Student: The target is the HicB-like antitoxin of toxin-antitoxin system domain-containing protein, from bacteria.

Target sequence: MRDLRQYPFEIHPLSDDDGGGYLISFPDFSECISDGETVEEAIQNGQDALAETIAALESIGQPVPEPGSGGDYSGKFIQRVPKSLHARLAARAKQEGVSMNSLVISFLSESLGKRETA

Starting antibody Fv, each chain numbered sequentially: VH: QVQLVQSGAEVKKPGASVKVSCKASGYTSSFPGMNWVRQAPRQGLEWMGMIFRNHGKTRYAQKFKDRVTMTRDTSTSTVYMELSSLRSEDTAVYYCARETRKSPGVWIMDYWGQGTLVTVSS VL: DIVMTQTPLSLSVTPGQPASISCRSSESVLSSHGNIPLYWYLHKPGQPPQLLIYLVSNRYSGVPDRFSGSGSGTDFTLKISRVEAEDVGVYYCMQDLKGLSTFGGGTKVEIK

Computed backbone of the complex, before any changes:
Amino acid sequence: MRDLRQYPFEIHPLSDDDGGGYLISFPDFSECISDGETVEEAIQNGQDALAETIAALESIGQPVPEPGSGGDYSGKFIQRVPKSLHARLAARAKQEGVSMNSLVISFLSESLGKRETA
Amino acid sequence: QVQLVQSGAEVKKPGASVKVSCKASGYTSSFPGMNWVRQAPRQGLEWMGMIFRNHGKTRYAQKFKDRVTMTRDTSTSTVYMELSSLRSEDTAVYYCARETRKSPGVWIMDYWGQGTLVTVSS
Amino acid sequence: DIVMTQTPLSLSVTPGQPASISCRSSESVLSSHGNIPLYWYLHKPGQPPQLLIYLVSNRYSGVPDRFSGSGSGTDFTLKISRVEAEDVGVYYCMQDLKGLSTFGGGTKVEIK
Repeated sequence: MRDLRQYPFEIHPLSDDDGGGYLISFPDFSECISDGETVEEAIQNGQDALAETIAALESIGQPVPEPGSGGDYSGKFIQRVPKSLHARLAARAKQEGVSMNSLVISFLSESLGKRETA
Repeated sequence: QVQLVQSGAEVKKPGASVKVSCKASGYTSSFPGMNWVRQAPRQGLEWMGMIFRNHGKTRYAQKFKDRVTMTRDTSTSTVYMELSSLRSEDTAVYYCARETRKSPGVWIMDYWGQGTLVTVSS
Repeated sequence: DIVMTQTPLSLSVTPGQPASISCRSSESVLSSHGNIPLYWYLHKPGQPPQLLIYLVSNRYSGVPDRFSGSGSGTDFTLKISRVEAEDVGVYYCMQDLKGLSTFGGGTKVEIK
């Protein structure tokens, strides 16, 4: 049995329109989140949600992600951008002869690399 | 398993109030809110309002905002809906429905109570 | 309040044939998170409503793949590719922008 405390988590505040308090999420799992009025409550509720998620996966015979594995990512997401940025991306992609998707991947990879070394 | 159990059927006279309870069980840790939805005889579903779990604030449909009060008791995992100044058209089945957070900014009403019949008659 | 208008009010469908239900919102239901909180429910007498589709096109767990949702802007559609006897009931669209939900008027689906 893995120690549930080995799973990394992320916490950030929730707006009033999102119910207030703090959201906790476990990046090793695709749908393991919880929240609480305080950070301490969010962590406690998060541990309960993590235990329930692991139990659910085990009950259906699915593998439980290892701590720090990053979970199961599809590689696909949708982002809204300003119209001017969208136009600049499209123009640059056409100029370079690549898809806009390929261009965005290149820019994101470069930016992530720079932040990791900074 | 998550279950929502509502209080029993009520018979009320016009002008009275009714308070329906909805108790959650099954140890779910992530639901941002509890909704109340009703259906009068031969009518469609009608959303009345919701109460958020964490800060306890409410959102009410404009039609009900002057007559409805939603409250919570976090120690018993119970939510209440009180409707005052009852009229015969308030005769309906009242449902509580849990709003579950699927991801940041994504909510679903996936678990519903069994419904509570409130009959308003003179 | 955002008004949700469903058409038709009722459908009588031969078993095994497709059905299509339209839902129109009085204004955009695009959220600040970039999603569209548009849902479809089936309500059978004597039972609570059941969630079928969330966020326009995602089938809820256990919902058969003959149900599909689509749409954008203010126009949304639920399709049943082959109607079965168990699909009889009243279908509702619902929007949930900013925690202020509204249901459509419902579409009754019957087998003829």

Tutor: All structures and outcomes here come from computational prediction, not from laboratory measurement.

Student: Does the first step, heavy G105F/light G99S, weaken predicted binding?

Tutor: No, it is predicted to strengthen it. Neither glycine holds a steady contact. Heavy F105 now rests against target D18, as does light H33, while light S99 grazes target D17. Better coverage of this acidic stretch may explain the gain, though neither mutation is tested alone. Both enter the baseline, the best design so far.

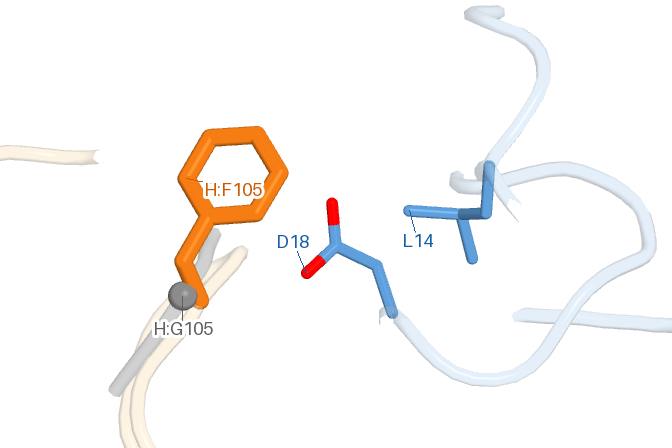
Heavy G105F beside target L14 and D18, with the old residue in gray, the new in orange and the target's residues in blue. Dashes in these pictures mark polar contacts in a single prediction; the text goes by what most predictions agree on, which may be fewer bonds.

Student: Is the heavy R53A/N54G variant a stronger or weaker binder than the baseline in the predictions?

Tutor: Weaker, as modelled. In CDR-H2, heavy R53 forms salt bridges with target D35 and E41, and heavy N54 hydrogen-bonds to target D35 and the G20 backbone. Alanine and glycine lack these polar side chains, leaving only faint contacts from the glycine, and the pose shifts. The baseline stays.

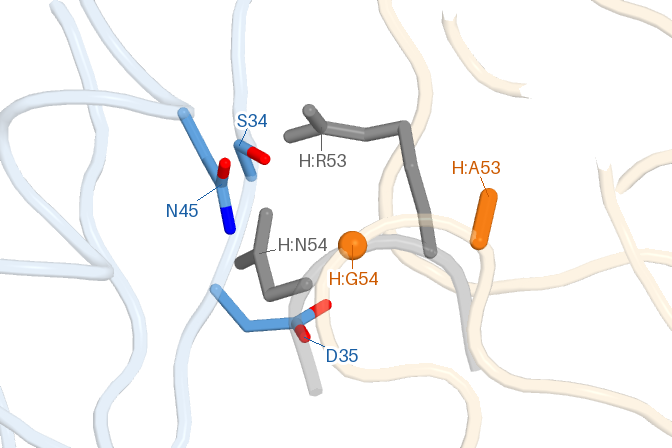
Heavy R53A/N54G with target S34, D35 and N45, the old binder overlaid on the new pose.

Student: Does heavy W107K/light S31V leave the computed affinity intact?

Tutor: No, computed affinity drops, so neither is kept. Heavy W107 in CDR-H3 lies against target D18 and G19, whereas lysine finds no lasting partner despite the nearby acids. Heavy F105 and light H33 also lose contacts with target D18. Light position 31 has no steady contact either way, so the missing ring is the likelier cause.

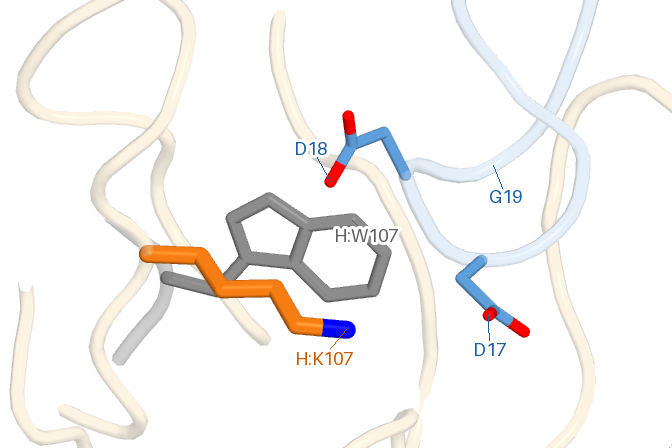
Heavy W107K near target D17, D18 and G19.

Student: If the baseline acquires heavy E99R/R101N, which way does predicted binding move?

Tutor: Sharply upward in the prediction, and both mutations join the baseline. The local contacts don't explain it: heavy position 99 has no steady partner before or after, and heavy N101 keeps target I33 but gives up the arginine's bonds to target D18 and D35. The pose shifts, bringing heavy S29 to target D48 and E52. The higher net positive charge may suit this acidic surface.

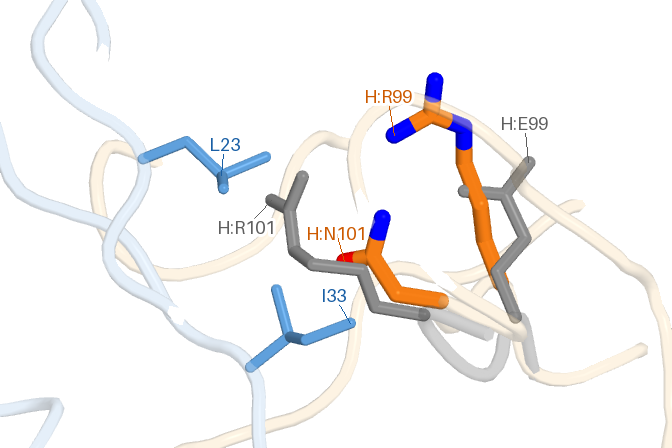
Heavy E99R/R101N with target L23 and I33, the old binder overlaid on the new pose.

Student: True or false: heavy N54R/S103I boosts the expected affinity.

Tutor: False; expected affinity falls steeply, and the baseline stands. Heavy N54 hydrogen-bonds to target S34 and D35. Arginine there forms salt bridges with target D35 and E37, but the binder shifts and heavy R53 loses its own bridge to target D35, perhaps through competition between adjacent arginines. Heavy position 103 only skims the target with either side chain.

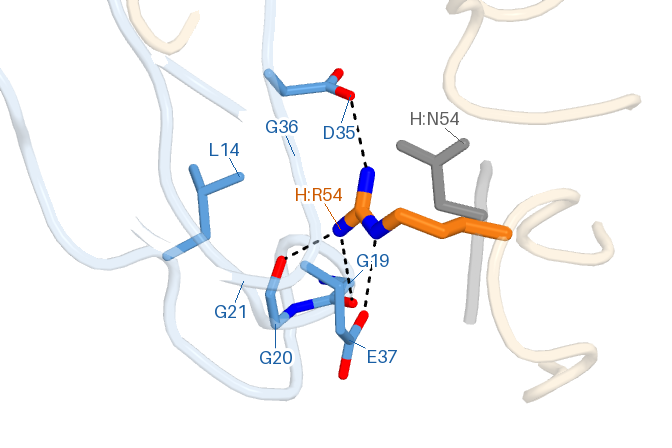
Heavy N54R with target residues including G19, G20, D35 and E37, the old binder overlaid on the new pose.

Student: Does heavy S103F/light K98E weaken modelled binding?

Tutor: Yes, modelled binding is much weaker, so both are dropped. Light K98 in CDR-L3 sits against target D17, and glutamate loses that contact, plausibly through charge repulsion. Heavy F103 merely brushes target I33, as the serine does, and the pose moves.

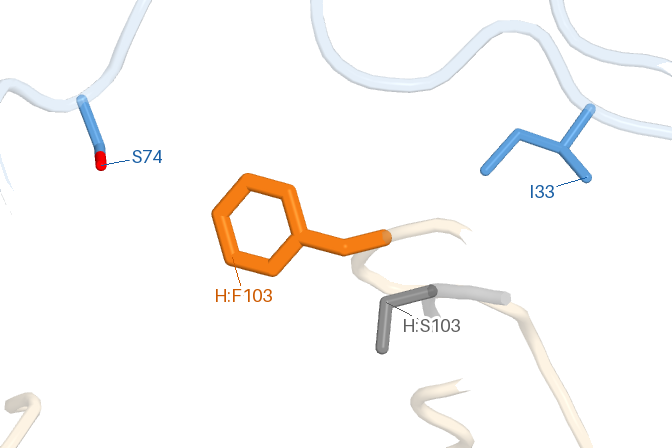
Heavy S103F with target I33 and S74.

Student: Is heavy S29P/K102H predicted to bind more strongly or more weakly than the baseline?

Tutor: Far more weakly, by the prediction, so it is set aside. Heavy K102 in CDR-H3 makes a salt bridge with target E31, which the shorter, mostly neutral histidine loses. In CDR-H1, heavy S29 hydrogen-bonds to target D48 and E52. Proline, with neither a hydroxyl nor a backbone NH, keeps only glancing contacts.

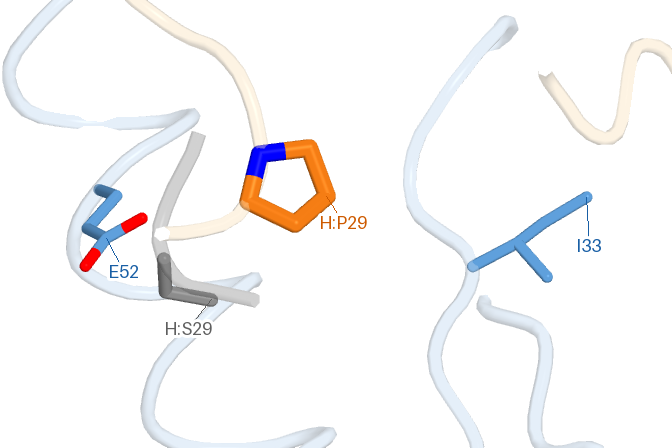
Heavy S29P with target I33 and E52, the old binder overlaid on the new pose.

Student: Does heavy H55T/K102D leave predicted affinity intact?

Tutor: No, predicted affinity drops heavily, and the baseline is unchanged. Heavy H55 ordinarily leans on target E37, and heavy K102 pairs with target E31. The variant cannot be placed reliably, so its contacts are unknown, but an aspartate facing that glutamate could well be repelled.

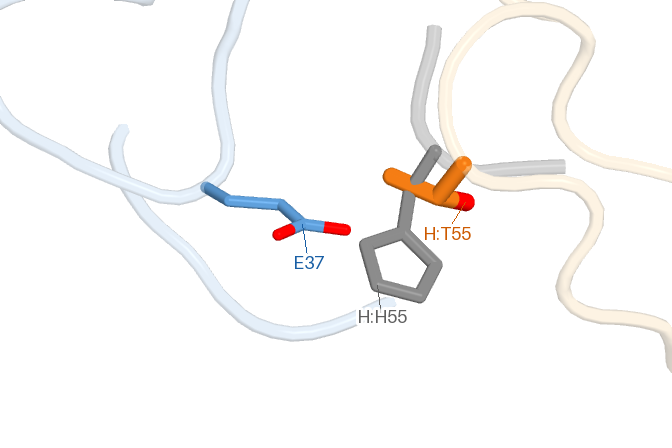
Heavy H55T with target E37, the variant overlaid on the earlier design's pose.

Student: Suppose the baseline takes on heavy S29A/H55S. Where does computed binding go?

Tutor: Probably nowhere; the prediction is flat and the baseline remains. Heavy A29 gives up the hydrogen bonds to target D48 and E52, and heavy S55 only grazes target G19 and E37. Both original side chains seem dispensable, which points to heavy K102 as the costly loss in the previous two steps.

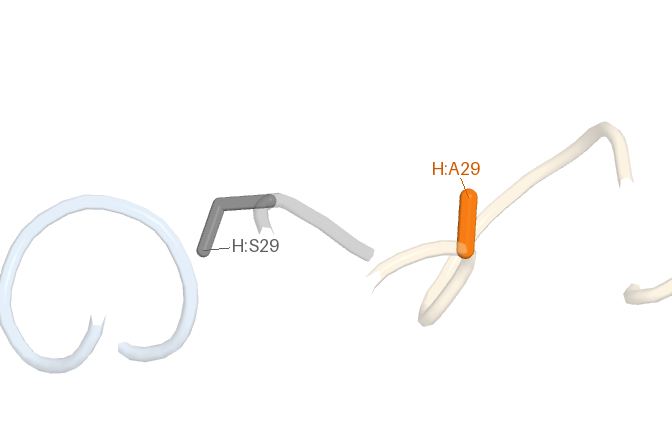
Heavy S29A, the old binder overlaid on the new pose, with no target residue near enough to draw.

Student: True or false: heavy Y27H/K102Y raises modelled affinity.

Tutor: False; modelled affinity goes far down, and neither is retained. Heavy H27 gains a hydrogen bond to target E52, which the original tyrosine hardly reaches. Heavy Y102 still meets target E31 in a shifted pose, but a hydrogen bond replaces the salt bridge. That suggests the charge itself matters.

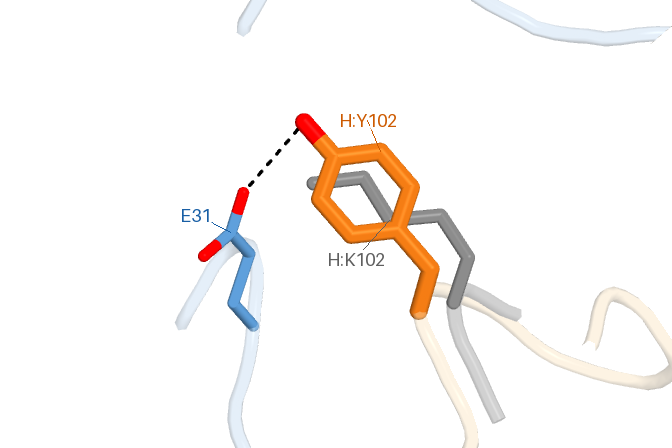
Heavy K102Y with target E31, the old binder overlaid on the new pose.

Student: Is heavy S29N/N101Y expected to weaken binding?

Tutor: No, it is expected to strengthen it, and this becomes the baseline. Heavy N101 contacts only target I33, whereas tyrosine spreads across target L23, I33, S34 and D35 and hydrogen-bonds to that aspartate. Heavy P104 also settles against target L23. Heavy N29 loses the serine's contacts, so the tyrosine's fit on these strands is the likelier source of the gain, though it is not isolated.

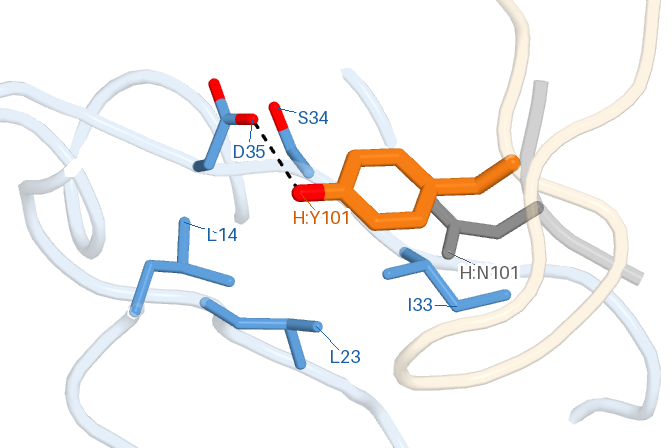
Heavy N101Y with target L14, L23, I33, S34 and D35.

Student: Is heavy Y101T/light K98Y a stronger or weaker predicted binder than this baseline?

Tutor: Much weaker, as computed, so it is not carried forward. Threonine is probably too small to cover the strands as heavy Y101 does, and light Y98 removes a positive charge beside target D17. With no trustworthy pose, the new contacts cannot be read.

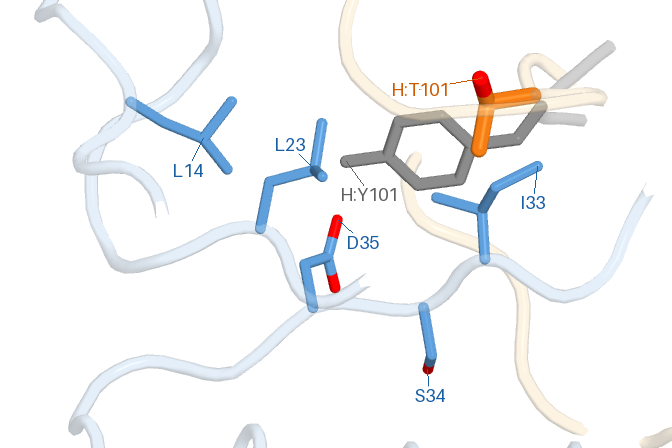
Heavy Y101T with target L14, L23, I33, S34 and D35, the variant overlaid on the earlier design's pose.

Student: Does heavy Y101L/light K98E preserve the computed affinity?

Tutor: No, computed affinity falls a long way, and the baseline holds. Heavy L101 keeps the hydrophobic contacts with target L23 and I33 but loses S34 and D35, including the hydrogen bond. Light E98 again loses target D17. Either mutation, or both, could be responsible.

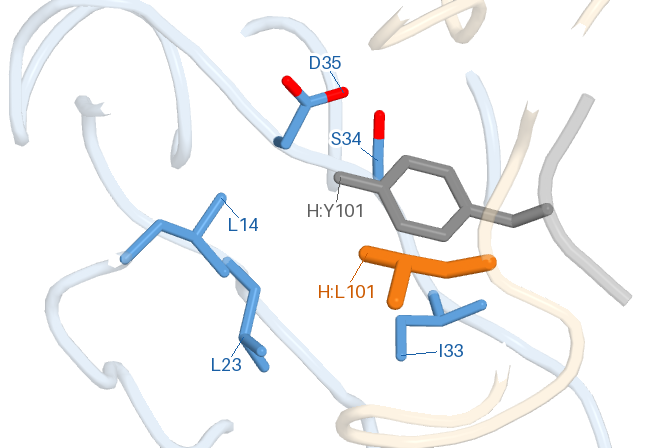
Heavy Y101L with target L14, L23, I33, S34 and D35.

Student: If heavy N54M/K57T is added, which way does predicted binding move?

Tutor: Most likely neither way; the prediction stays level, so the baseline is kept. Heavy M54 trades a hydrogen bond to the target G20 backbone for wider packing, adding target G21 and D35. Heavy T57 loses the salt bridge to target D16. The effects may be small, or they may cancel.

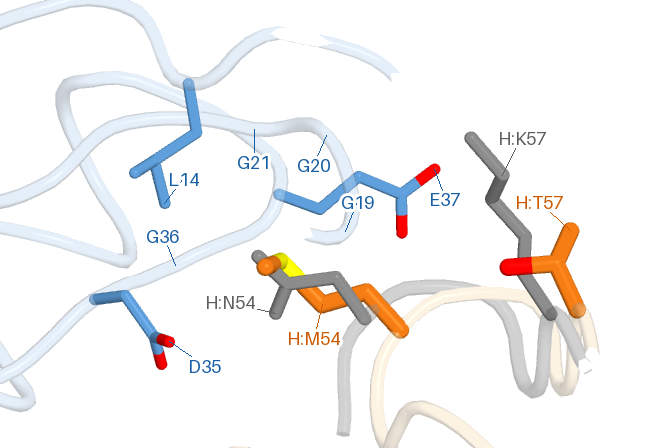
Heavy N54M/K57T with target residues including G20, G21, D35, G36 and E37.

Student: Which design ranks highest overall?

Tutor: The one carrying heavy S29N/E99R/R101Y/G105F and light G99S. It is predicted to bind far better than the start, with a confidently modelled interface.

Its sequence: VH: QVQLVQSGAEVKKPGASVKVSCKASGYTNSFPGMNWVRQAPRQGLEWMGMIFRNHGKTRYAQKFKDRVTMTRDTSTSTVYMELSSLRSEDTAVYYCARRTYKSPFVWIMDYWGQGTLVTVSS VL: DIVMTQTPLSLSVTPGQPASISCRSSESVLSSHGNIPLYWYLHKPGQPPQLLIYLVSNRYSGVPDRFSGSGSGTDFTLKISRVEAEDVGVYYCMQDLKSLSTFGGGTKVEIK

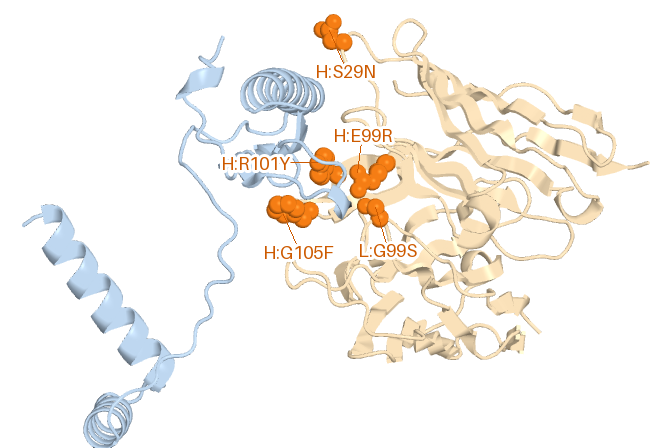
The whole final complex, with the target pale blue, the binder pale orange and side chains that differ from the start as orange spheres.

Student: What does this target want from a binder?

Tutor: The predictions favor positive side chains placed against its acids: heavy K102 at target E31, heavy R53 at target D35 and light K98 at target D17. Heavy R59 also bridges to target D16 and D17, though it is never varied. They favor aromatic rings in CDR-H3 too: heavy Y101 over target L23 and I33 with a hydrogen bond to D35, heavy F105 on target H12, L14 and L23, and heavy W107 on target L14 and D18.

Because the mutations come in pairs, advice on single positions is inferred. Heavy positions 29, 55 and 57 appear to tolerate some change. The predictions disfavor acids at heavy 102 or light 98, neutral replacements for heavy R53 or K102, and losing the rings at heavy 101 or 107. Bulk at heavy 103 is also suspect, as are glycine and arginine at heavy 54, where asparagine or methionine appears to fit.